Mutational analysis of a minibinder against a CENP-V/GFA domain-containing protein

The target was a CENP-V/GFA domain-containing protein from Ascomycota, possibly a single domain of it.

Target sequence: MRTGYCEVPHTDRGNHSVAGIVTDEFLDFSASRGNDLRQAGLTNGCKWCLCVSRWKEAFDARTGDADPKVPKVVLRATNESALKGVPIDALTKFAVDAEAPNATSSS

Starting minibinder sequence: RRFLKGRYNRLYLRADYYLYTKQYKAEKAEAEKKGDKAAIEALEKDYKEYKEDYEEVLAEAPDAAPLQ

Backbone model:
């Protein structure tokens, strides 16, 4: 996505709404599921608008919340359409930009 | 008290609301267990103000915002 965030037009049947930071572990896992993003030029650390179901596959297959196969999520760049496929708590758990409620700013 | 910025997209704001509400409910339940009426009133006032701000910011929020 060239705009820096995940636009999900009505023509996006895959719902590429999850702004994720892919890892080698995710790329390997997703390729094993028939989704070889390295062929699209992605490498470890790339930000990409992932199909919500592909993100969910990695989330569901995780061995723990530290499992590197689950791409970290940039909430600010993730389209609300992602909630059609995963609950908000799943996305928040892996978000790089979620703030804890006790971390307040008065500025 | 969290101040919501008007540049956040709808998903970020919904996540913030989810987390804030979860914490509010936990703190209110603890205050109720102690019978601390002043704490309950303060929590309810803060939550009401937060929710009003959230609703205003959400109404103008885009579906997504640029990656940082």
């Amino acid at each position: 996505m060239r705009t820096g965030y995940c636009e999900v037009p009505h023509t996006d049947r895959g719902n590429h709404s999850v702004a994720g930071i892919v890892t080698d572990e995710f790329l390997d896992f997703s390729a094993s599921r028939g989704n070889d993003l390295r062929q699209a030029g992605l490498t470890n650390g790339c930000k990409w608008c992932l199909c919500v179901s592909r993100w969910k596959e990695a989330f569901d297959a995780r061995t723990g919340d530290a499992d590197p196969k689950v791409p970290k999520v940039v909430l600010r760049a993730t389209n609300e359409s992602a909630l059609k496929g995963v609950p908000i708590d799943a996305l928040t758990k892996f978000a790089v930009d979620a703030e804890a409620p006790n971390a307040t700013s008065s500025s | 008290r969290r101040f919501l910025k008007g540049r956040y997209n709808r998903l970020y704001l919904r996540a913030d609301y989810y987390l804030y509400t979860k914490q509010y409910k936990a703190e209110k339940a603890e205050a109720e267990k102690k019978g601390d009426k002043a704490a309950i009133e303060a929590l309810e006032k803060d939550y009401k103000e937060y929710k009003e701000d959230y609703e205003e910011v959400l109404a103008e929020a885009p579906d997504a915002a640029p990656l940082q």

All structures and binding outcomes described here are computed predictions, with no experimental measurements behind them.

The first variant, L11F+R14E, was predicted to bind worse than the starting design. It could not be placed on the target with confidence. In the binder's first helix, L11 had packed against target L75, T78, E80, L83 and L91, and R14 had formed a salt bridge with target E80. Phenylalanine may have crowded that patch, and glutamate would put like charges together. The starting design remained the baseline.

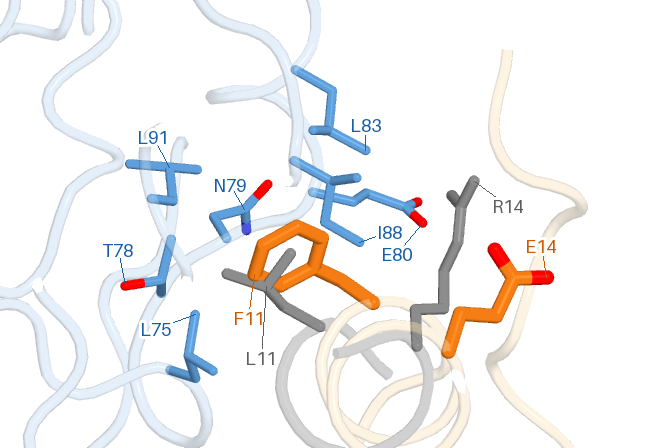
L11F+R14E near target L75, T78, E80, L83 and L91, with old side chains in gray, new ones in orange and target residues in blue. These views use one predicted model apiece and draw its polar contacts as dashes; only those that persist from model to model count as bonds in the text.

For binding to the target, L11M+D16N was predicted to be beneficial. M11 kept all of the leucine's partners and added target I88, plausibly because its flexible chain could follow the hydrophobic surface. Further along the helix, D16 had lacked a steady contact, whereas N16 hydrogen-bonded to the backbone of target E99 and removed a negative charge near that acidic residue. Binder Y18 also gained a hydrogen bond to target D89, although some packing elsewhere was lost. Both mutations entered the baseline, their separate contributions unresolved.

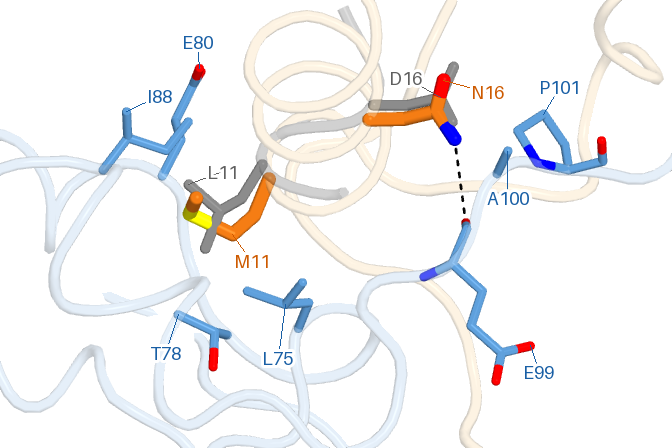
L11M+D16N with target L75, T78, E80, I88 and E99.

Our model estimated that Y12H+Q68M diminished binding. Helix residue Y12 had rested against target L75 and R76. Histidine kept L75 and gained packing and a backbone hydrogen bond at target D97, but lost R76, which the larger ring may have covered better. Terminal position 68 had no steady contact in either form. The baseline was retained.

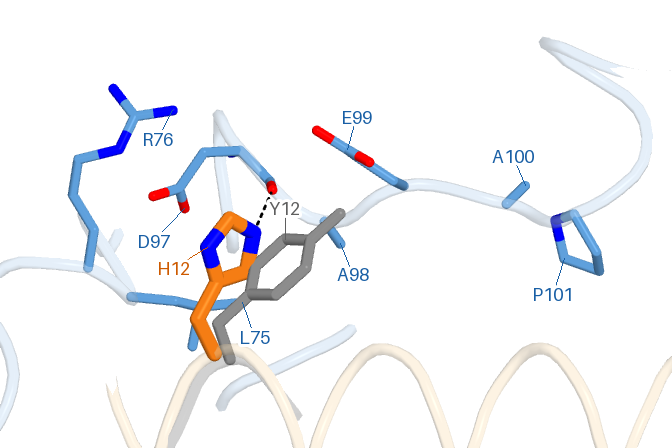
Y12H with target L75, R76 and D97.

The N9Y+Y18I variant showed far poorer predicted binding. No reliable complex emerged, and it was discarded. N9, in the loop just before the first helix, had hydrogen-bonded to the backbone of target L75, R76 and T78, an arrangement unlikely to accommodate a bulky ring. Helix residue Y18 had packed on target I88 and D89 and hydrogen-bonded to the latter, which isoleucine's side chain cannot do.

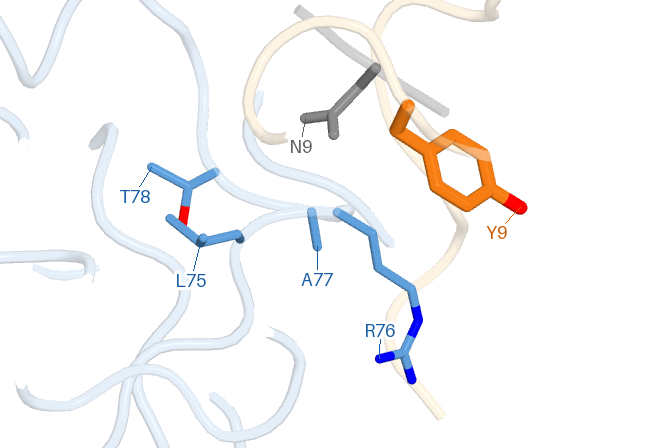
N9Y beside target L75, R76, A77 and T78.

With F3E+R14S+K22Q, the binder was predicted to hold the target much more weakly. Its position was uncertain, and the baseline stood. F3 had made no lasting contact, and K22 had only grazed target D89. Loss of the R14 salt bridge to target E80 was the likeliest cause, although all three mutations also made the binder more negative against a site with several acidic residues.

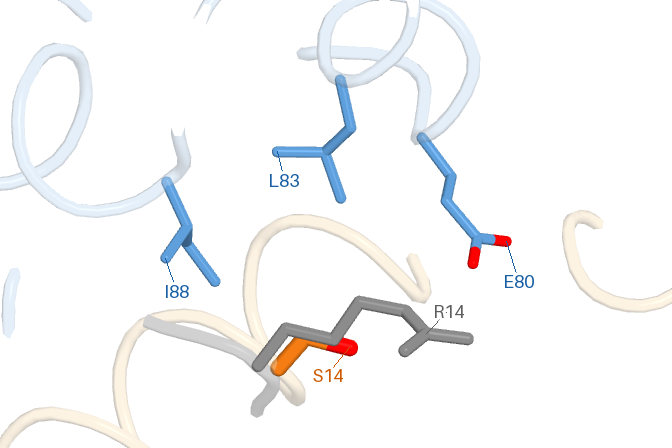
R14S with target E80, L83 and I88.

F3M+Y8Q+Y18F was computed to be harmful to binding. Position 3 stayed out of steady contact, while Q8 gave up the packing that loop residue Y8 had made on target R76. F18 still lay against target I88 and D89 but lacked the hydroxyl for a hydrogen bond to D89. Either loss could have mattered, and the variant was not kept.

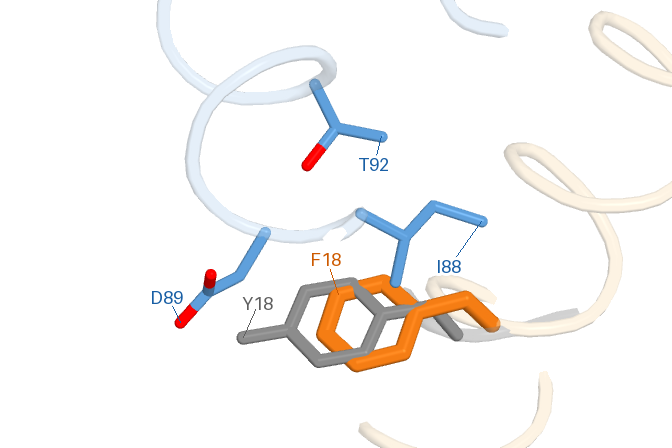
Y18F with target I88, D89 and T92.

The model estimated that R2Y+N9Q+L67I reduced binding. Q9 still packed on target R76 and bonded to the L75 backbone, but lost the bonds to R76 and T78. Binder M11 and Y12 also lost packing, suggesting that the longer amide had nudged the helix away. Near the chain ends, Y2 gave up a faint contact with target P101 and I67 barely reached target R76. The baseline was unchanged.

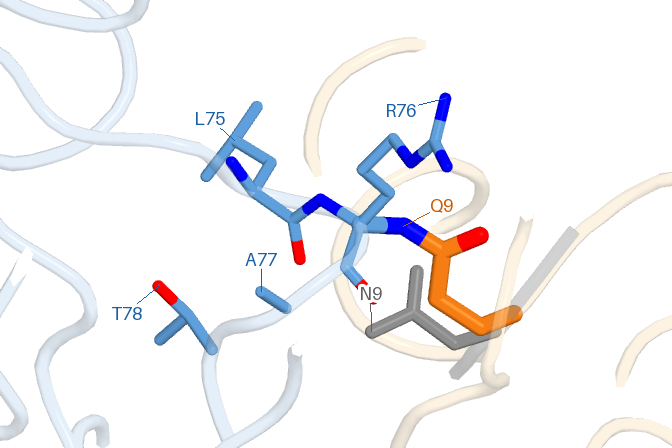
N9Q beside target L75, R76, A77 and T78.

The N9D+L19M variant showed much poorer binding in the prediction. It had no well-defined binding mode and was set aside. Aspartate is the size of asparagine but cannot donate hydrogen bonds from its side chain, so it would be a poor partner for the target's backbone carbonyls. The effect of replacing helix residue L19, which had packed on target A98, could not be separated.

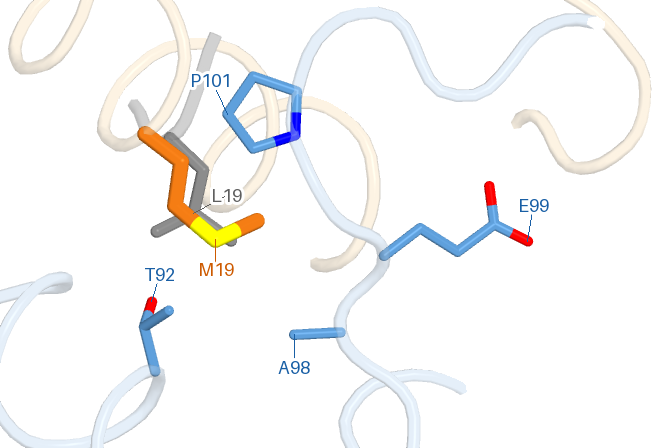
L19M with target T92, A98, E99 and P101.

The R1Y+Y18D variant was expected to bind far worse. It yielded no trustworthy pose and was dropped. R1 had no steady partner, making position 18 the more likely source. Aspartate there would remove the ring that covered target I88 and bring a negative charge close to target D89.

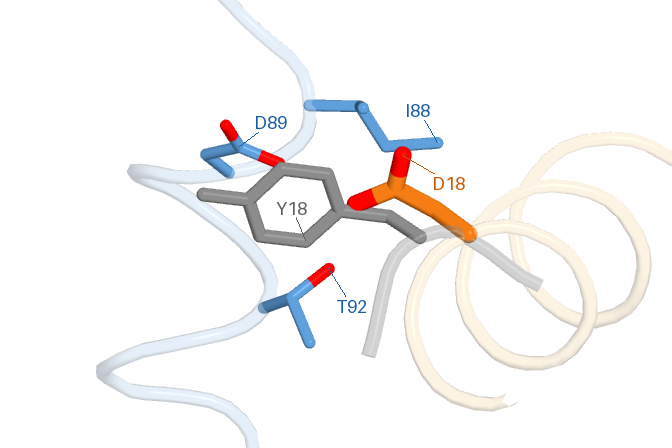
Y18D with target I88, D89 and T92.

For target binding, N9Q+A64Y was predicted to be detrimental. The complex could not be modelled confidently, and the baseline was kept. Glutamine at position 9 had already been seen to make fewer bonds to the target backbone. A64, in the binder's C-terminal loop, had packed on target Y5, and whether a tyrosine suited that contact remained unknown.

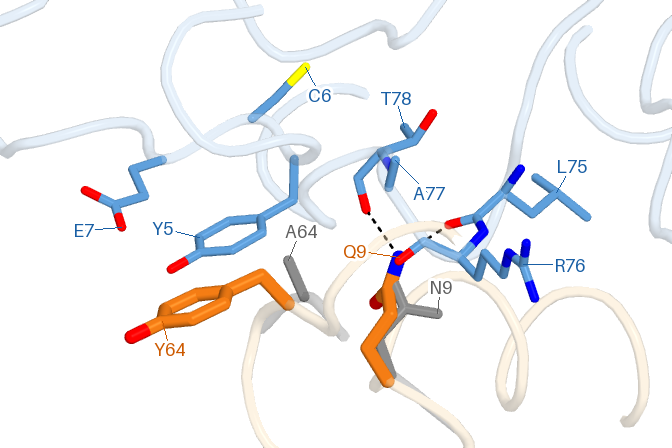
N9Q+A64Y with target Y5, E7 and L75 to T78.

Our model estimated that N9D+A65L weakened binding. Again no dependable pose was found, and the variant was rejected. Loop residue A65 had formed a backbone-to-backbone hydrogen bond with target R76, which leucine could in principle preserve. Suspicion therefore fell on D9, present for a second time in a variant that ranked below the baseline.

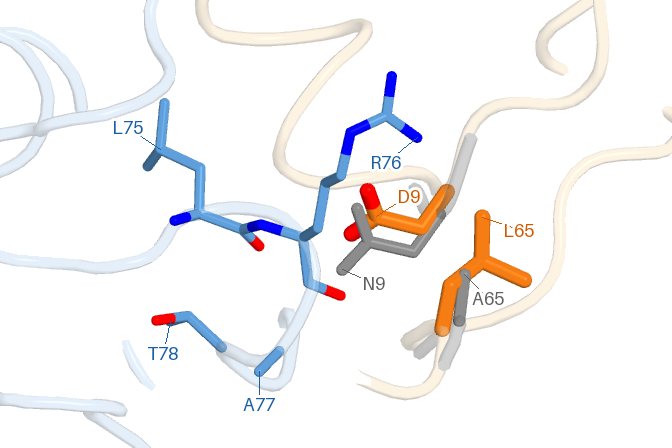
N9D+A65L beside target L75, R76, A77 and T78.

The R1Y+Y18I variant showed greatly reduced predicted binding. Its placement was unresolved, and it was not carried forward. Isoleucine is hydrophobic, but it is shorter than tyrosine and branches near the backbone, so it may not have spanned target I88 and D89. Each of these mutations had now appeared in two large losses, though never alone.

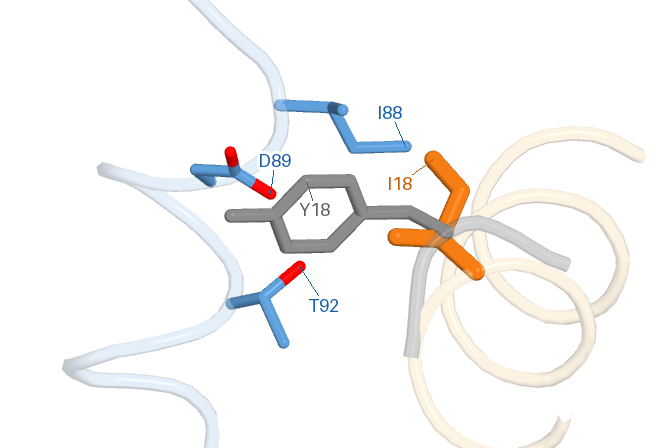
Y18I with target I88, D89 and T92.

The A64W+Q68M variant was predicted to bind about as well as the baseline. W64 kept the contact with target Y5 and extended to target E7, binder P66 also packed on Y5, and M68 found no steady partner. Meanwhile, binder Y18 lost its hydrogen bond to target D89. Position 64 thus appeared to have room for a large ring, but there was no net gain and the baseline stayed.

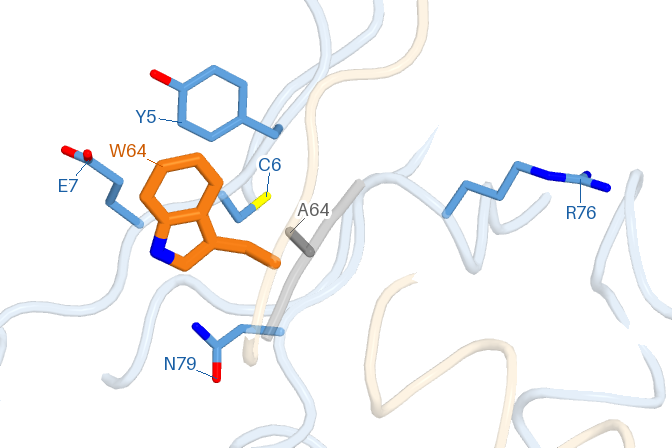
A64W with target Y5, C6, E7, R76 and N79.

R1L+Y8Q+K22P was predicted to be very harmful to binding. No convincing complex was obtained, and the variant was discarded. R1 had lacked a steady contact, and Y8Q removed a ring that had packed on target R76. K22 had scarcely met target D89, but it lay in the first helix, where proline could distort the backbone that presented much of the interface.

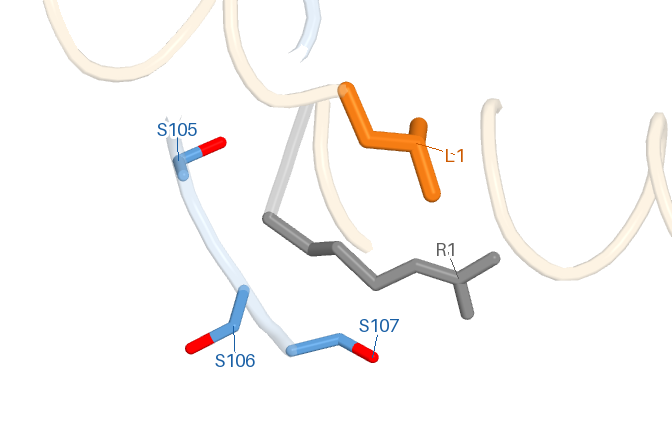
R1L near target S105, S106 and S107, with the variant laid onto the baseline's pose.

The model estimated that N9S+A65L boosted binding. S9 kept hydrogen bonds to the backbone of target L75 and R76, losing the one to T78. L65 preserved the backbone bond with target R76 and added packing against it. Binder Y18, A64 and P66 gained contacts with target T92, A77 and Y5, respectively, while M11 and Y12 lost some packing. Because N9D+A65L differed only at position 9, serine was favored over aspartate there, probably as a small, neutral hydrogen-bond donor. The leucine's own share was not isolated, and both mutations joined the baseline.

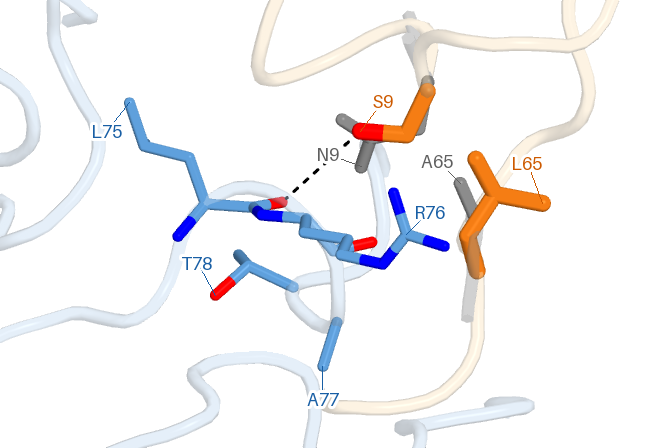
N9S+A65L beside target L75, R76, A77 and T78.

The L4Q+R7K+D63N variant showed better predicted binding. In the N-terminal loop, position 4 remained without a steady partner and position 7 still only brushed target R76. In the C-terminal loop, D63 had held a negative charge close to target E80, whereas N63 packed on E80 and hydrogen-bonded to its backbone. Relief of that repulsion was the most plausible explanation, though it was not tested alone. Binder L19 gained packing on target P101, and N16 lost its bond to target E99. All three mutations were carried into the baseline.

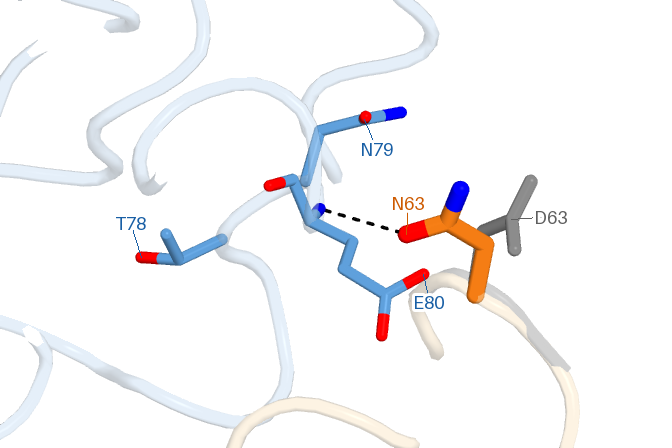
D63N with target T78, N79 and E80.

With M11R+Y20I+N63H, predicted binding was far worse. The binder could not be positioned reliably, and the baseline held. M11 had packed among target L75, T78, E80 and L83, a largely nonpolar patch where a charged arginine would probably be costly. The other mutations put at risk the packing of helix residue Y20 on target P101 and the bond from N63 to the target E80 backbone.

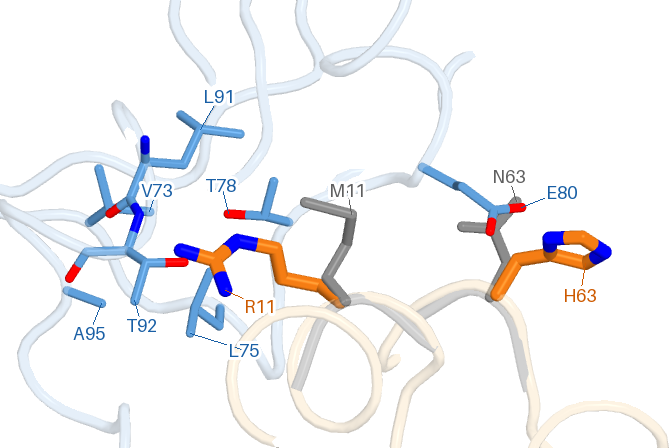
M11R+N63H with target L75, T78, E80 and L91, the variant laid onto the baseline's pose.

For binding to the target, R14A+N16Q was computed to be strongly unfavorable. R14 had packed on target E80, L83 and I88 and formed the salt bridge with E80, but alanine retained only the I88 contact. Q16 hydrogen-bonded to the backbone of target E99, which N16 had barely reached. That bond apparently could not offset the missing arginine, in keeping with the earlier variants at position 14, and the variant was not adopted.

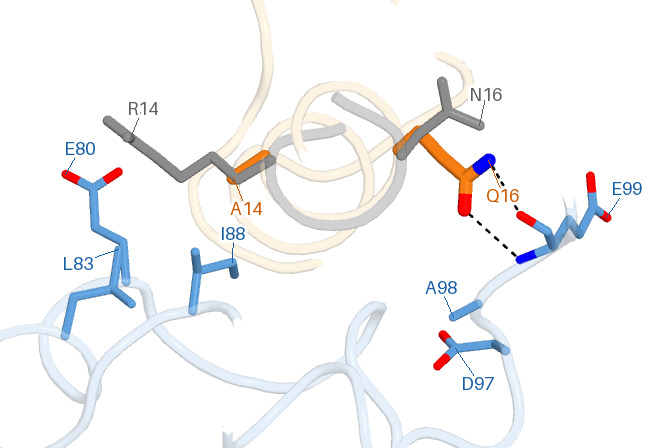
R14A+N16Q with target E80, L83, I88 and E99.

Our model estimated that Y18H+L65T sharply diminished binding. H18 kept packing on target I88 and D89 and hydrogen-bonded to D89, but no longer reached T92. T65 exchanged leucine's packing on target R76 for an additional hydrogen bond to its backbone. Binder S9 lost its own bond to R76, and L67 gained packing on target G4. New polar contacts seemed a poor substitute for lost packing, although these modest shifts did not fully explain so large a drop. The baseline was retained.

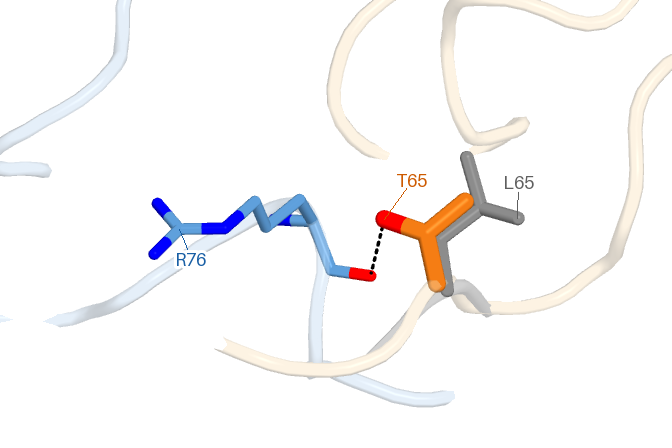
L65T beside target R76.

The best design overall was the baseline established by L4Q+R7K+D63N, which also carried N9S, L11M, D16N and A65L. It was predicted to bind far better than the starting design, with a confidently modelled interface.

Final minibinder sequence: RRFQKGKYSRMYLRANYYLYTKQYKAEKAEAEKKGDKAAIEALEKDYKEYKEDYEEVLAEAPNALPLQ

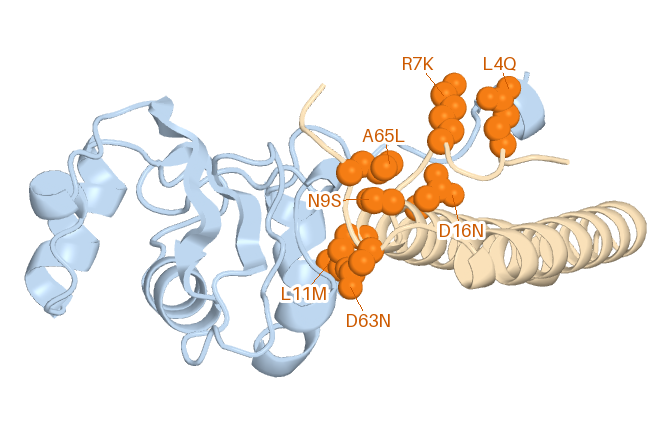
The final complex, with the target in pale blue, the binder in pale orange and side chains that differ from the start as orange spheres.

Taken together, the predictions favored a binder whose first helix covered the target's hydrophobic patch and complemented the acidic residues around it. The preferred side chains were a flexible, nonpolar methionine at position 11 against target L75 and L83, an arginine at 14 paired with target E80, and a tyrosine at 18 across target I88, D89 and T92. Binder R10 formed a further salt bridge with E80, Y12 met target D97 and E99, and L19, Y20 and Q23 packed on target P101.

In the loops, the predictions favored a small, neutral hydrogen-bond donor at position 9 facing the target backbone around R76, a neutral amide at 63 beside target E80, and leucine at 65 against target R76. Binder L67 extended the interface to target M1, K47, V74 and A77, while positions 64 and 68 appeared tolerant of change.

Predicted binding was poorer in variants with a larger or acidic residue at position 9, phenylalanine or arginine at 11, any tested replacement of Y8, Y12, R14 or Y18, or proline within the first helix. Negative charge next to target E80 or D89 also appeared best avoided. Because every variant combined mutations, these preferences remain inferences from the pattern of predictions.